Side-chain swaps in a nanobody against NosL

The nanobody covers a surface of short helices, strands and a loop on NosL, a nitrous oxide reductase accessory protein from the FCB group of bacteria. Hydrophobic side chains lie there among charged and polar ones. All structures and outcomes here are computed, so each verdict reflects a predicted interface and not an assay.

Target sequence: MRQGCCIAAALAGFLMISCAEPEALDVVAVDVDPAASCALDGMLLAVHDGPKAQLLRADGSRGTFCDTKEIFEELLDPIRRRRVVGIWMQALDAHGWAAHADGWAPADSLLLVVGSSRMGAMGPTLAPFVDRLHAQEFIRDYGGRILQFTDVDQKLLEQLQHQGMAHLD

Starting nanobody: QVQLQESGGGLVQPGGSLRLSCAASGSTLSIYIVGWYRQVPGKERELVATISSSGTTYFADSARGRFTISRGNAKNTVYLQMNNLKPEDTAVYYCWSFRLGGGLSDTWGQGTQVTVSS

Backbone model:
Amino acid sequence: MRQGCCIAAALAGFLMISCAEPEALDVVAVDVDPAASCALDGMLLAVHDGPKAQLLRADGSRGTFCDTKEIFEELLDPIRRRRVVGIWMQALDAHGWAAHADGWAPADSLLLVVGSSRMGAMGPTLAPFVDRLHAQEFIRDYGGRILQFTDVDQKLLEQLQHQGMAHLD
Amino acid sequence: QVQLQESGGGLVQPGGSLRLSCAASGSTLSIYIVGWYRQVPGKERELVATISSSGTTYFADSARGRFTISRGNAKNTVYLQMNNLKPEDTAVYYCWSFRLGGGLSDTWGQGTQVTVSS
């Protein structure tokens, strides 16, 4: 199905052709319906604790991920990454670990705690914080170390996939 | 390795403005998340604002709408513009930066006093 339609109107002896202009994307996070399914696994957001992630693609579609680490399957794929125009994660500064629909912050402004004992929906995970001091409090309770969003690479994700055996040092 | 030096604090009347500067030496700030924290004596430091390496900004609720944060690339400096200052903004303001490293990888400046007089 091709997008974009042109409406031809011939009135008063003058042919006018107009095309429907695509709506400008509003690049902001949206609170997600708790009944929504997560992109990679079909799991319901409301069922699974731990911080979530979302992205917006250039075509206006959104992805929602039940575990922050899952968003990187798309973000580290060069072909799919080029179409992503917005990336957010739920910051834990104001919320606990329980499932919730809000709390979204731009991913590149976040500090991520890796290697903690707290488990996301898919096991070992990335715990996002805006405030360094909140991240430090979390680390005192659960362990781990701080990374920037931009420091996440395939090696880190492989270590997380292997269930924390790497200890991320 | 990076050292941070804050400046621009001082005494100001309510409703006034100040611009704080965080100048870095020893490394470039362009690859760092940089932020401003503030501390009232006897209390924990609290986040005011951050700017990511890509330029994305974040503001605590108390600062949003009144403060802006920016980078001066040529001067290796991050600025906090504080407008419509209130007595509750009185604090020591610290510049902070973070970059990935093998251990603890963040740096704090020595702080600059901001006083909003009643």

Numbering runs sequentially along each chain, with no antibody scheme. Every swap is in the nanobody, and the residues it contacts belong to NosL. Each variant is built from and compared with the parent sequence, the best design up to that point.

Variant 1 is I31->D + F98->L. I31 in CDR1 grazes NosL Q148, and F98 in CDR3 lies against L111, I146, L147 and Q148. The pair is predicted to be deleterious. No reliable pose emerges, so the cause is uncertain, though leucine may fit that largely hydrophobic patch less well.

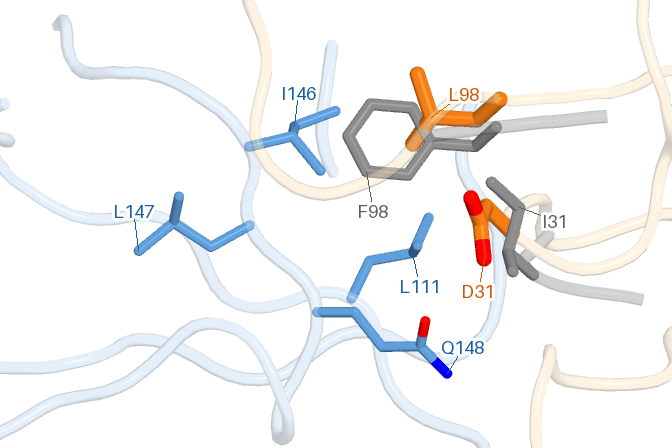
F98->L and I31->D, with old side chains gray, new ones orange, and NosL L111, I146, L147 and Q148 blue. These views use one predicted model apiece and draw its polar contacts as dashes; the text counts only contacts that most of the models share.

Variant 2 is Y58->N + F98->I. Y58 in CDR2 rests on NosL V130, a loop residue, while F98 covers the patch around L111. The prediction is strongly deleterious, and the nanobody cannot be placed with confidence. Small, polar asparagine is plausibly a poor partner for valine, but the two swaps cannot be separated.

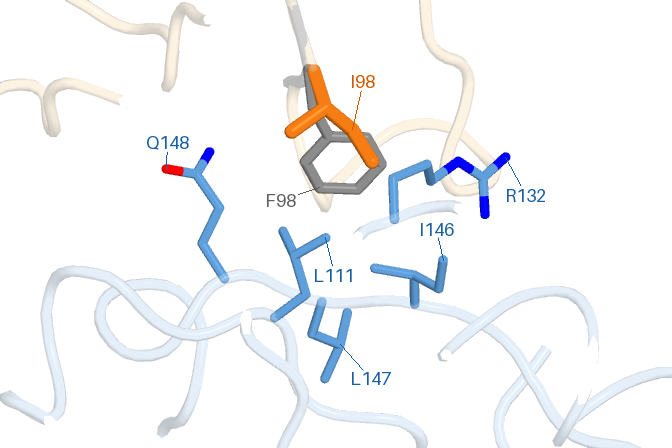
F98->I, overlaid on the parent pose, near NosL L111, I146 and Q148.

Variant 3 is I33->L + T56->P. I33 in CDR1 contacts NosL Q148, and T56 in CDR2 sits against P106 and D108, hydrogen bonding to the latter. Together the swaps are predicted to be deleterious. The pose is uncertain, but proline lacks a hydroxyl and restricts the backbone, either of which could disturb CDR2.

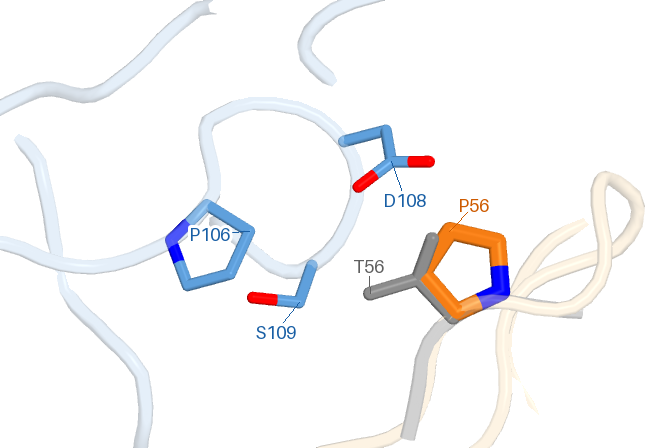
T56->P, overlaid on the parent pose, near NosL P106, D108 and S109.

Variant 4 is I33->L + Y58->L, changing the side chains that meet NosL Q148 and V130, respectively. The predicted effect is strongly deleterious, with no dependable model of the complex. Both replacements are hydrophobic, which suggests that shape and reach matter at one or both sites.

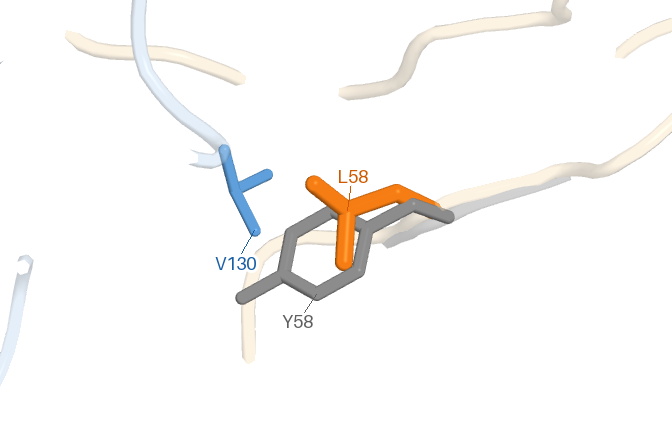
Y58->L, overlaid on the parent pose, beside NosL V130.

Variant 5 is T56->H + Y58->V. Both sit in CDR2, with T56 against NosL P106 and D108, and Y58 against V130. This combination is predicted to be highly deleterious and yields no trustworthy pose. Histidine may crowd the threonine's site, while valine may fall short of the target loop.

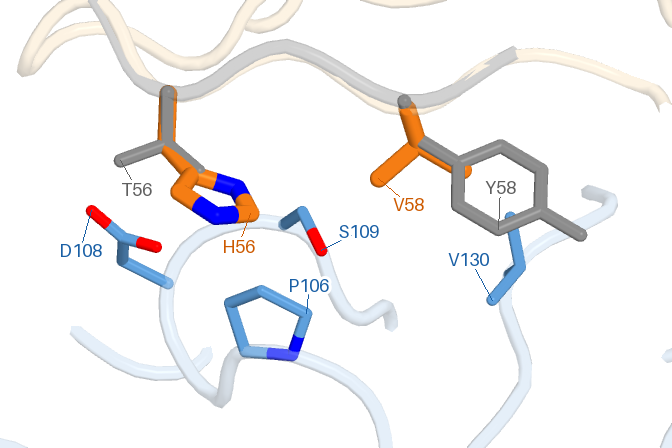
T56->H and Y58->V, overlaid on the parent pose, near NosL P106, D108 and V130.

Variant 6 is T56->V + F98->L. T56 hydrogen bonds to NosL D108, and F98 contacts L111 and the stretch from I146 to Q148. The result is predicted to be strongly deleterious, and the docking is unresolved. Valine matches threonine's shape without its hydroxyl, so a lost polar contact may contribute.

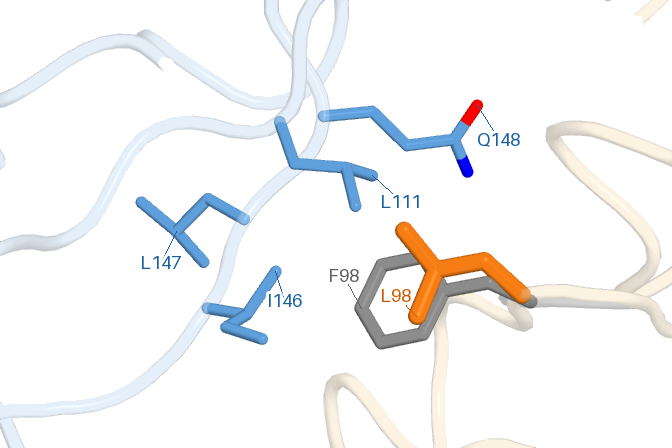
F98->L, overlaid on the parent pose, near NosL L111, I146, L147 and Q148.

Variant 7 is I33->N + F98->M. Both original residues touch NosL Q148, and F98 also reaches L111, I146 and L147. The swaps are predicted to be highly deleterious. Without a credible pose, contacts cannot show whether the short amide or the flexible methionine is responsible.

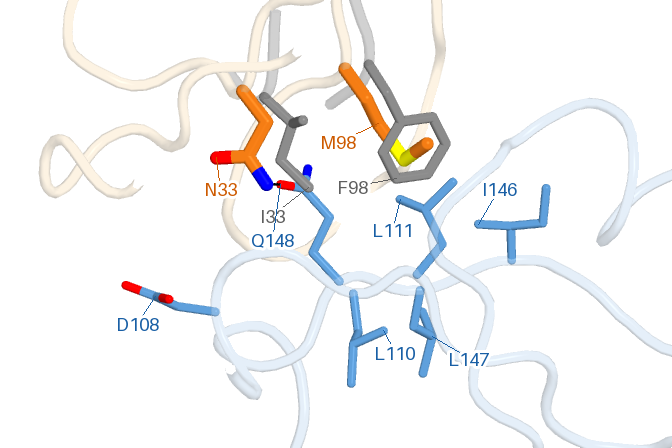
F98->M and I33->N near NosL D108, L111, I146 and Q148.

Variant 8 is Y32->H + D106->G. Y32 in CDR1 has no consistent target contact, whereas D106 in CDR3 forms a salt bridge with NosL R132, on a helix. A strongly deleterious effect is predicted, with no settled pose. Glycine removes the charge pair and may loosen CDR3, although Y32 could matter indirectly.

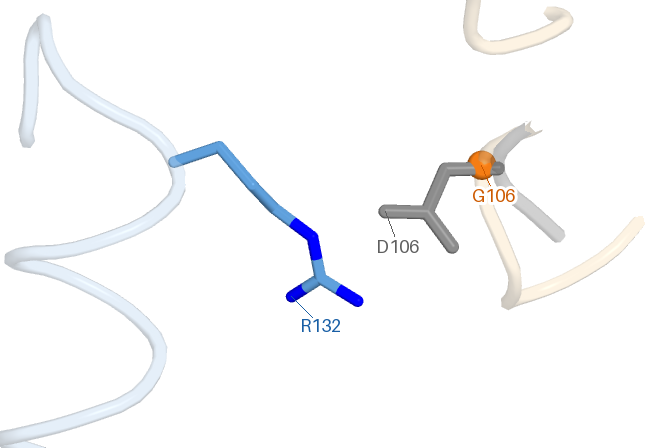
D106->G, overlaid on the parent pose, beside NosL R132.

Variant 9 is F98->A + D106->E. These CDR3 positions supply the packing around NosL L111 and the salt bridge to R132. The variant is predicted to be highly deleterious, and its placement is unreliable. Alanine probably leaves the hydrophobic patch uncovered, and glutamate keeps the charge but may carry it too far out.

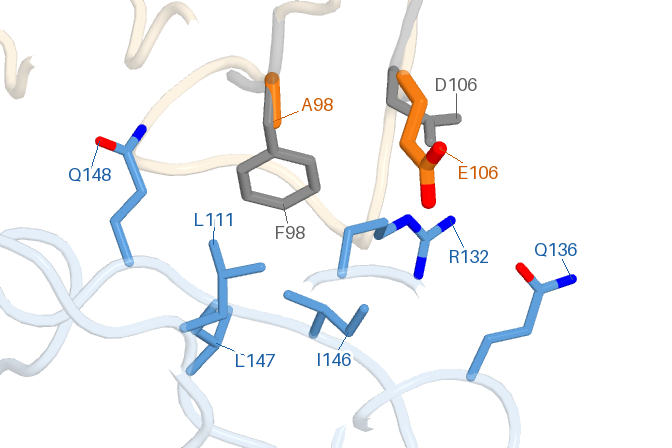
F98->A and D106->E, overlaid on the parent pose, near NosL L111, R132 and I146.

Variant 10 is I33->Q + L100->R. I33 leans on NosL Q148, and L100 in CDR3 on L147 and D151. The pair is predicted to be strongly beneficial and becomes the parent sequence. Q33 hydrogen bonds to the backbone of NosL S109, plausibly because glutamine has the reach that the asparagine of variant 7 lacks. R100 keeps both of leucine's contacts and may suit the acidic D151, although it also approaches the positive NosL R145. Neither swap can be credited alone.

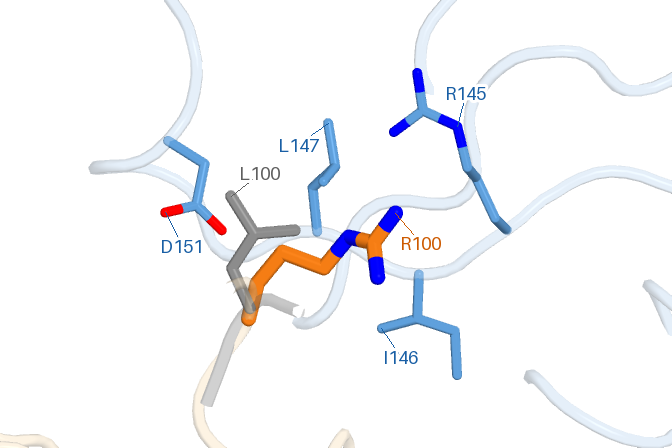
L100->R near NosL R145, I146, L147 and D151.

Variant 11 is F98->S + D106->E. In this parent, F98 contacts NosL L111, I146 and Q148, and D106 still pairs with R132. The prediction is strongly deleterious, with no convincing pose. As in variant 9, a very small residue at 98 accompanies the longer acid, so lost packing and altered salt-bridge geometry are both possible causes.

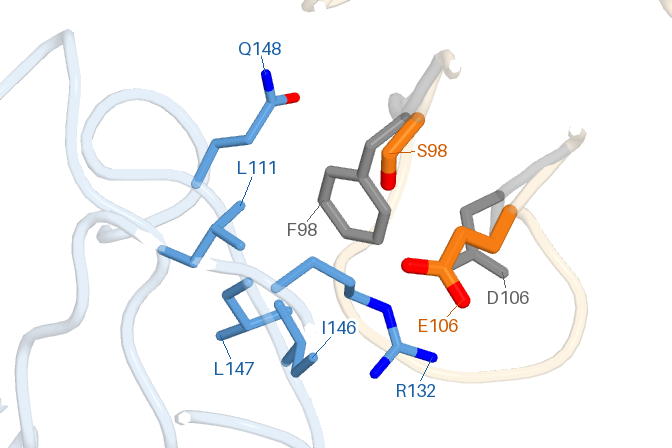
F98->S and D106->E, overlaid on the parent pose, near NosL L111, R132 and I146.

Variant 12 is W96->Y + R100->H. W96 in CDR3 spans NosL L111 and R132, while R100 lies against L147 and D151, close to R145. The change is predicted to be highly deleterious. Y96 keeps R132 but loses L111, and H100 retains both packing contacts without the like-charge encounter. The smaller ring at 96 is a likely cause, though histidine may share the cost.

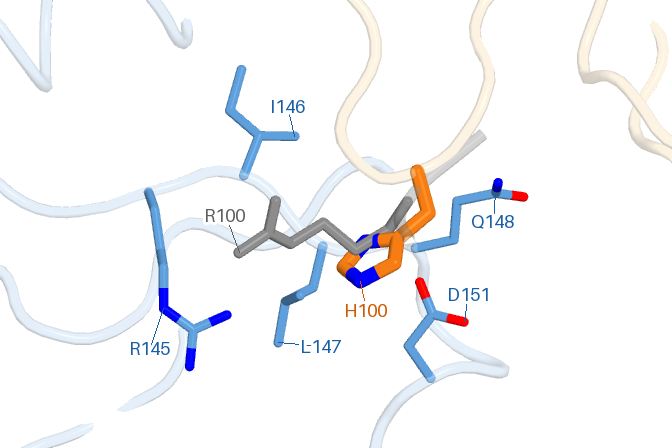
R100->H near NosL R145, L147, Q148 and D151.

Variant 13 is I31->D + F98->I. I31 now has no persistent target contact, and F98 rests on NosL L111, I146 and Q148. This pair is predicted to be beneficial and is carried forward as the parent sequence. D31 also makes no lasting contact, and I98 only brushes the phenylalanine's partners.

Elsewhere, nanobody L47 and R99 gain backbone hydrogen bonds to NosL D131 and Q148, respectively. Nanobody R100 trades L147 for T150, and framework Y37 lets go of D131. The gain may therefore come from a small resettling of the interface. Each swap appeared with another partner in variant 1 or 2, so its effect may depend on context.

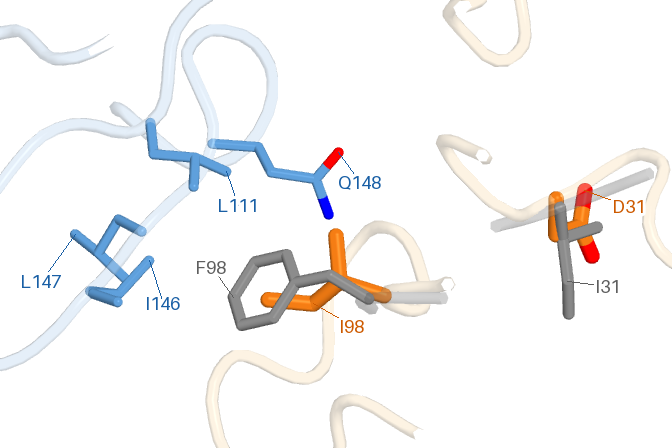
F98->I and I31->D near NosL L111, I146, L147 and Q148.

Variant 14 is S52->E + T56->N. Both CDR2 residues sit against NosL D108, and T56 also touches P106. The swaps are predicted to be strongly deleterious, leaving the pose undetermined. Glutamate would bring bulk and negative charge next to an aspartate, which probably repels it.

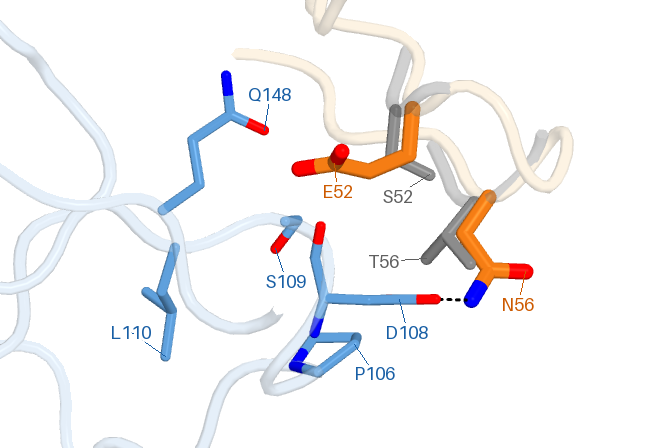
T56->N and S52->E near NosL P106, D108 and S109.

Variant 15 is I98->R + R100->Y. I98 lightly contacts NosL L111, I146 and Q148, and R100 rests on T150. A highly deleterious effect is predicted, and no firm pose results. Moving the positive charge from the neighborhood of acidic D151 to a hydrophobic patch may be unfavorable at both sites.

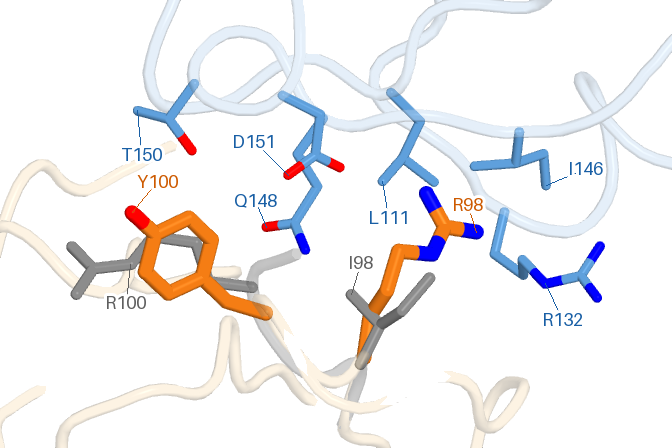
R100->Y and I98->R, overlaid on the parent pose, near NosL L111, I146, T150 and D151.

Variant 16 is W96->Y + R100->T. W96 bridges NosL L111 and R132, and R100 contacts T150. The variant is predicted to be strongly deleterious. Y96 again loses L111, and T100 only skims Q148 and D151. At NosL D131, nanobody Y37 regains its hydrogen bond while L47 loses its own. The echo of variant 12 points toward tryptophan's larger ring, but both variants also remove R100.

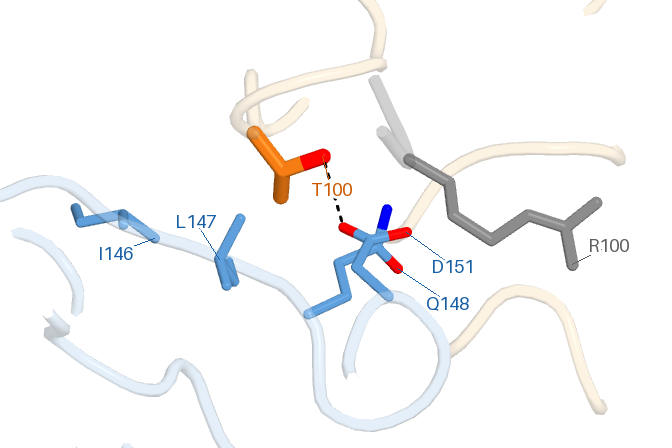
R100->T, with the parent overlaid on the new pose, near NosL L147, Q148 and D151.

Variant 17 is R99->S + D106->L. R99 in CDR3 makes a backbone hydrogen bond with NosL Q148, and D106 holds the salt bridge to R132. The predicted outcome is highly deleterious, without a reliable pose. Serine could in principle keep a backbone bond, but leucine cannot pair with a charge, making the lost bridge the likelier cause.

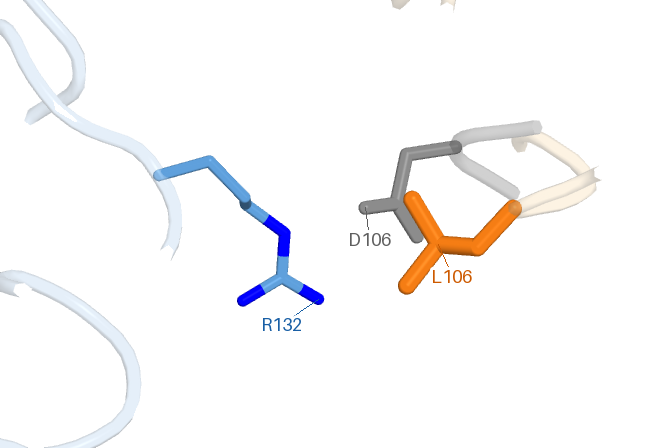
D106->L, overlaid on the parent pose, beside NosL R132.

Variant 18 is Q33->F + Y58->S. Q33 hydrogen bonds to the NosL S109 backbone, and Y58 covers A105 and V130. This pair is predicted to be strongly deleterious, and the model finds no secure placement. Phenylalanine cannot make the glutamine's bond, and serine is probably too small to cover the two hydrophobic residues.

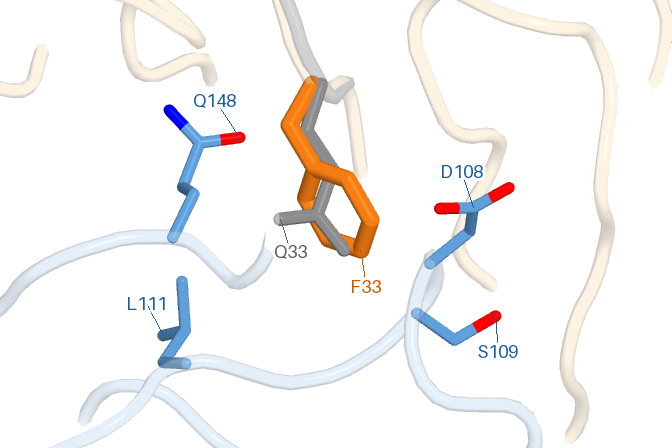
Q33->F, overlaid on the parent pose, near NosL D108, S109, L111 and Q148.

The best design overall is variant 13, which carries I31->D + I33->Q + F98->I + L100->R. Its interface is confidently modelled and is predicted to be much better than the starting one.

Final nanobody: QVQLQESGGGLVQPGGSLRLSCAASGSTLSDYQVGWYRQVPGKERELVATISSSGTTYFADSARGRFTISRGNAKNTVYLQMNNLKPEDTAVYYCWSIRRGGGLSDTWGQGTQVTVSS

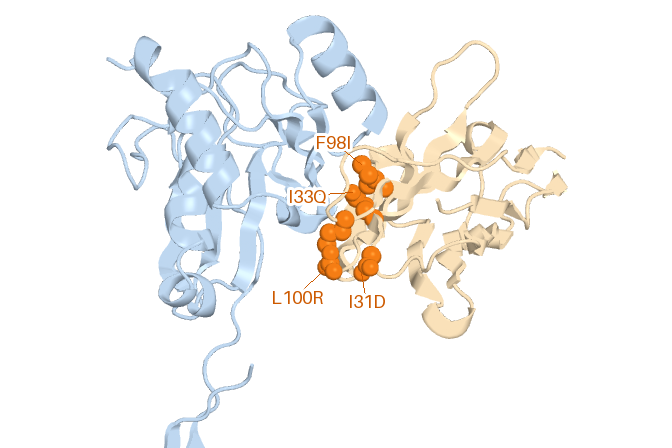
The final complex, with NosL pale blue, the nanobody pale orange and side chains that differ from the start as orange spheres.

For this surface, the predictions favor a large aromatic at nanobody position 96, spanning NosL L111 and R132, with aspartate at 106 to pair with that arginine. In CDR2 they favor small hydroxyl side chains at 52, 54 and 56 around NosL D108, and tyrosine at 58 over A105 and V130. They also favor glutamine at 33 reaching the S109 backbone, arginine at 100 by T150, and a hydrophobic residue at 98, where isoleucine alongside D31 does best. In the final model, the backbones of nanobody R99 and G101 bond to NosL Q148 and D151, while framework Y37, R45 and L47 cover the stretch from V130 to L133.

The predictions disfavor a new acid beside NosL D108, smaller residues at nanobody 58 or 96, tiny or charged ones at 98, and any tested replacement of nanobody D106. Because every variant changes two positions, these preferences remain inferences from pairs.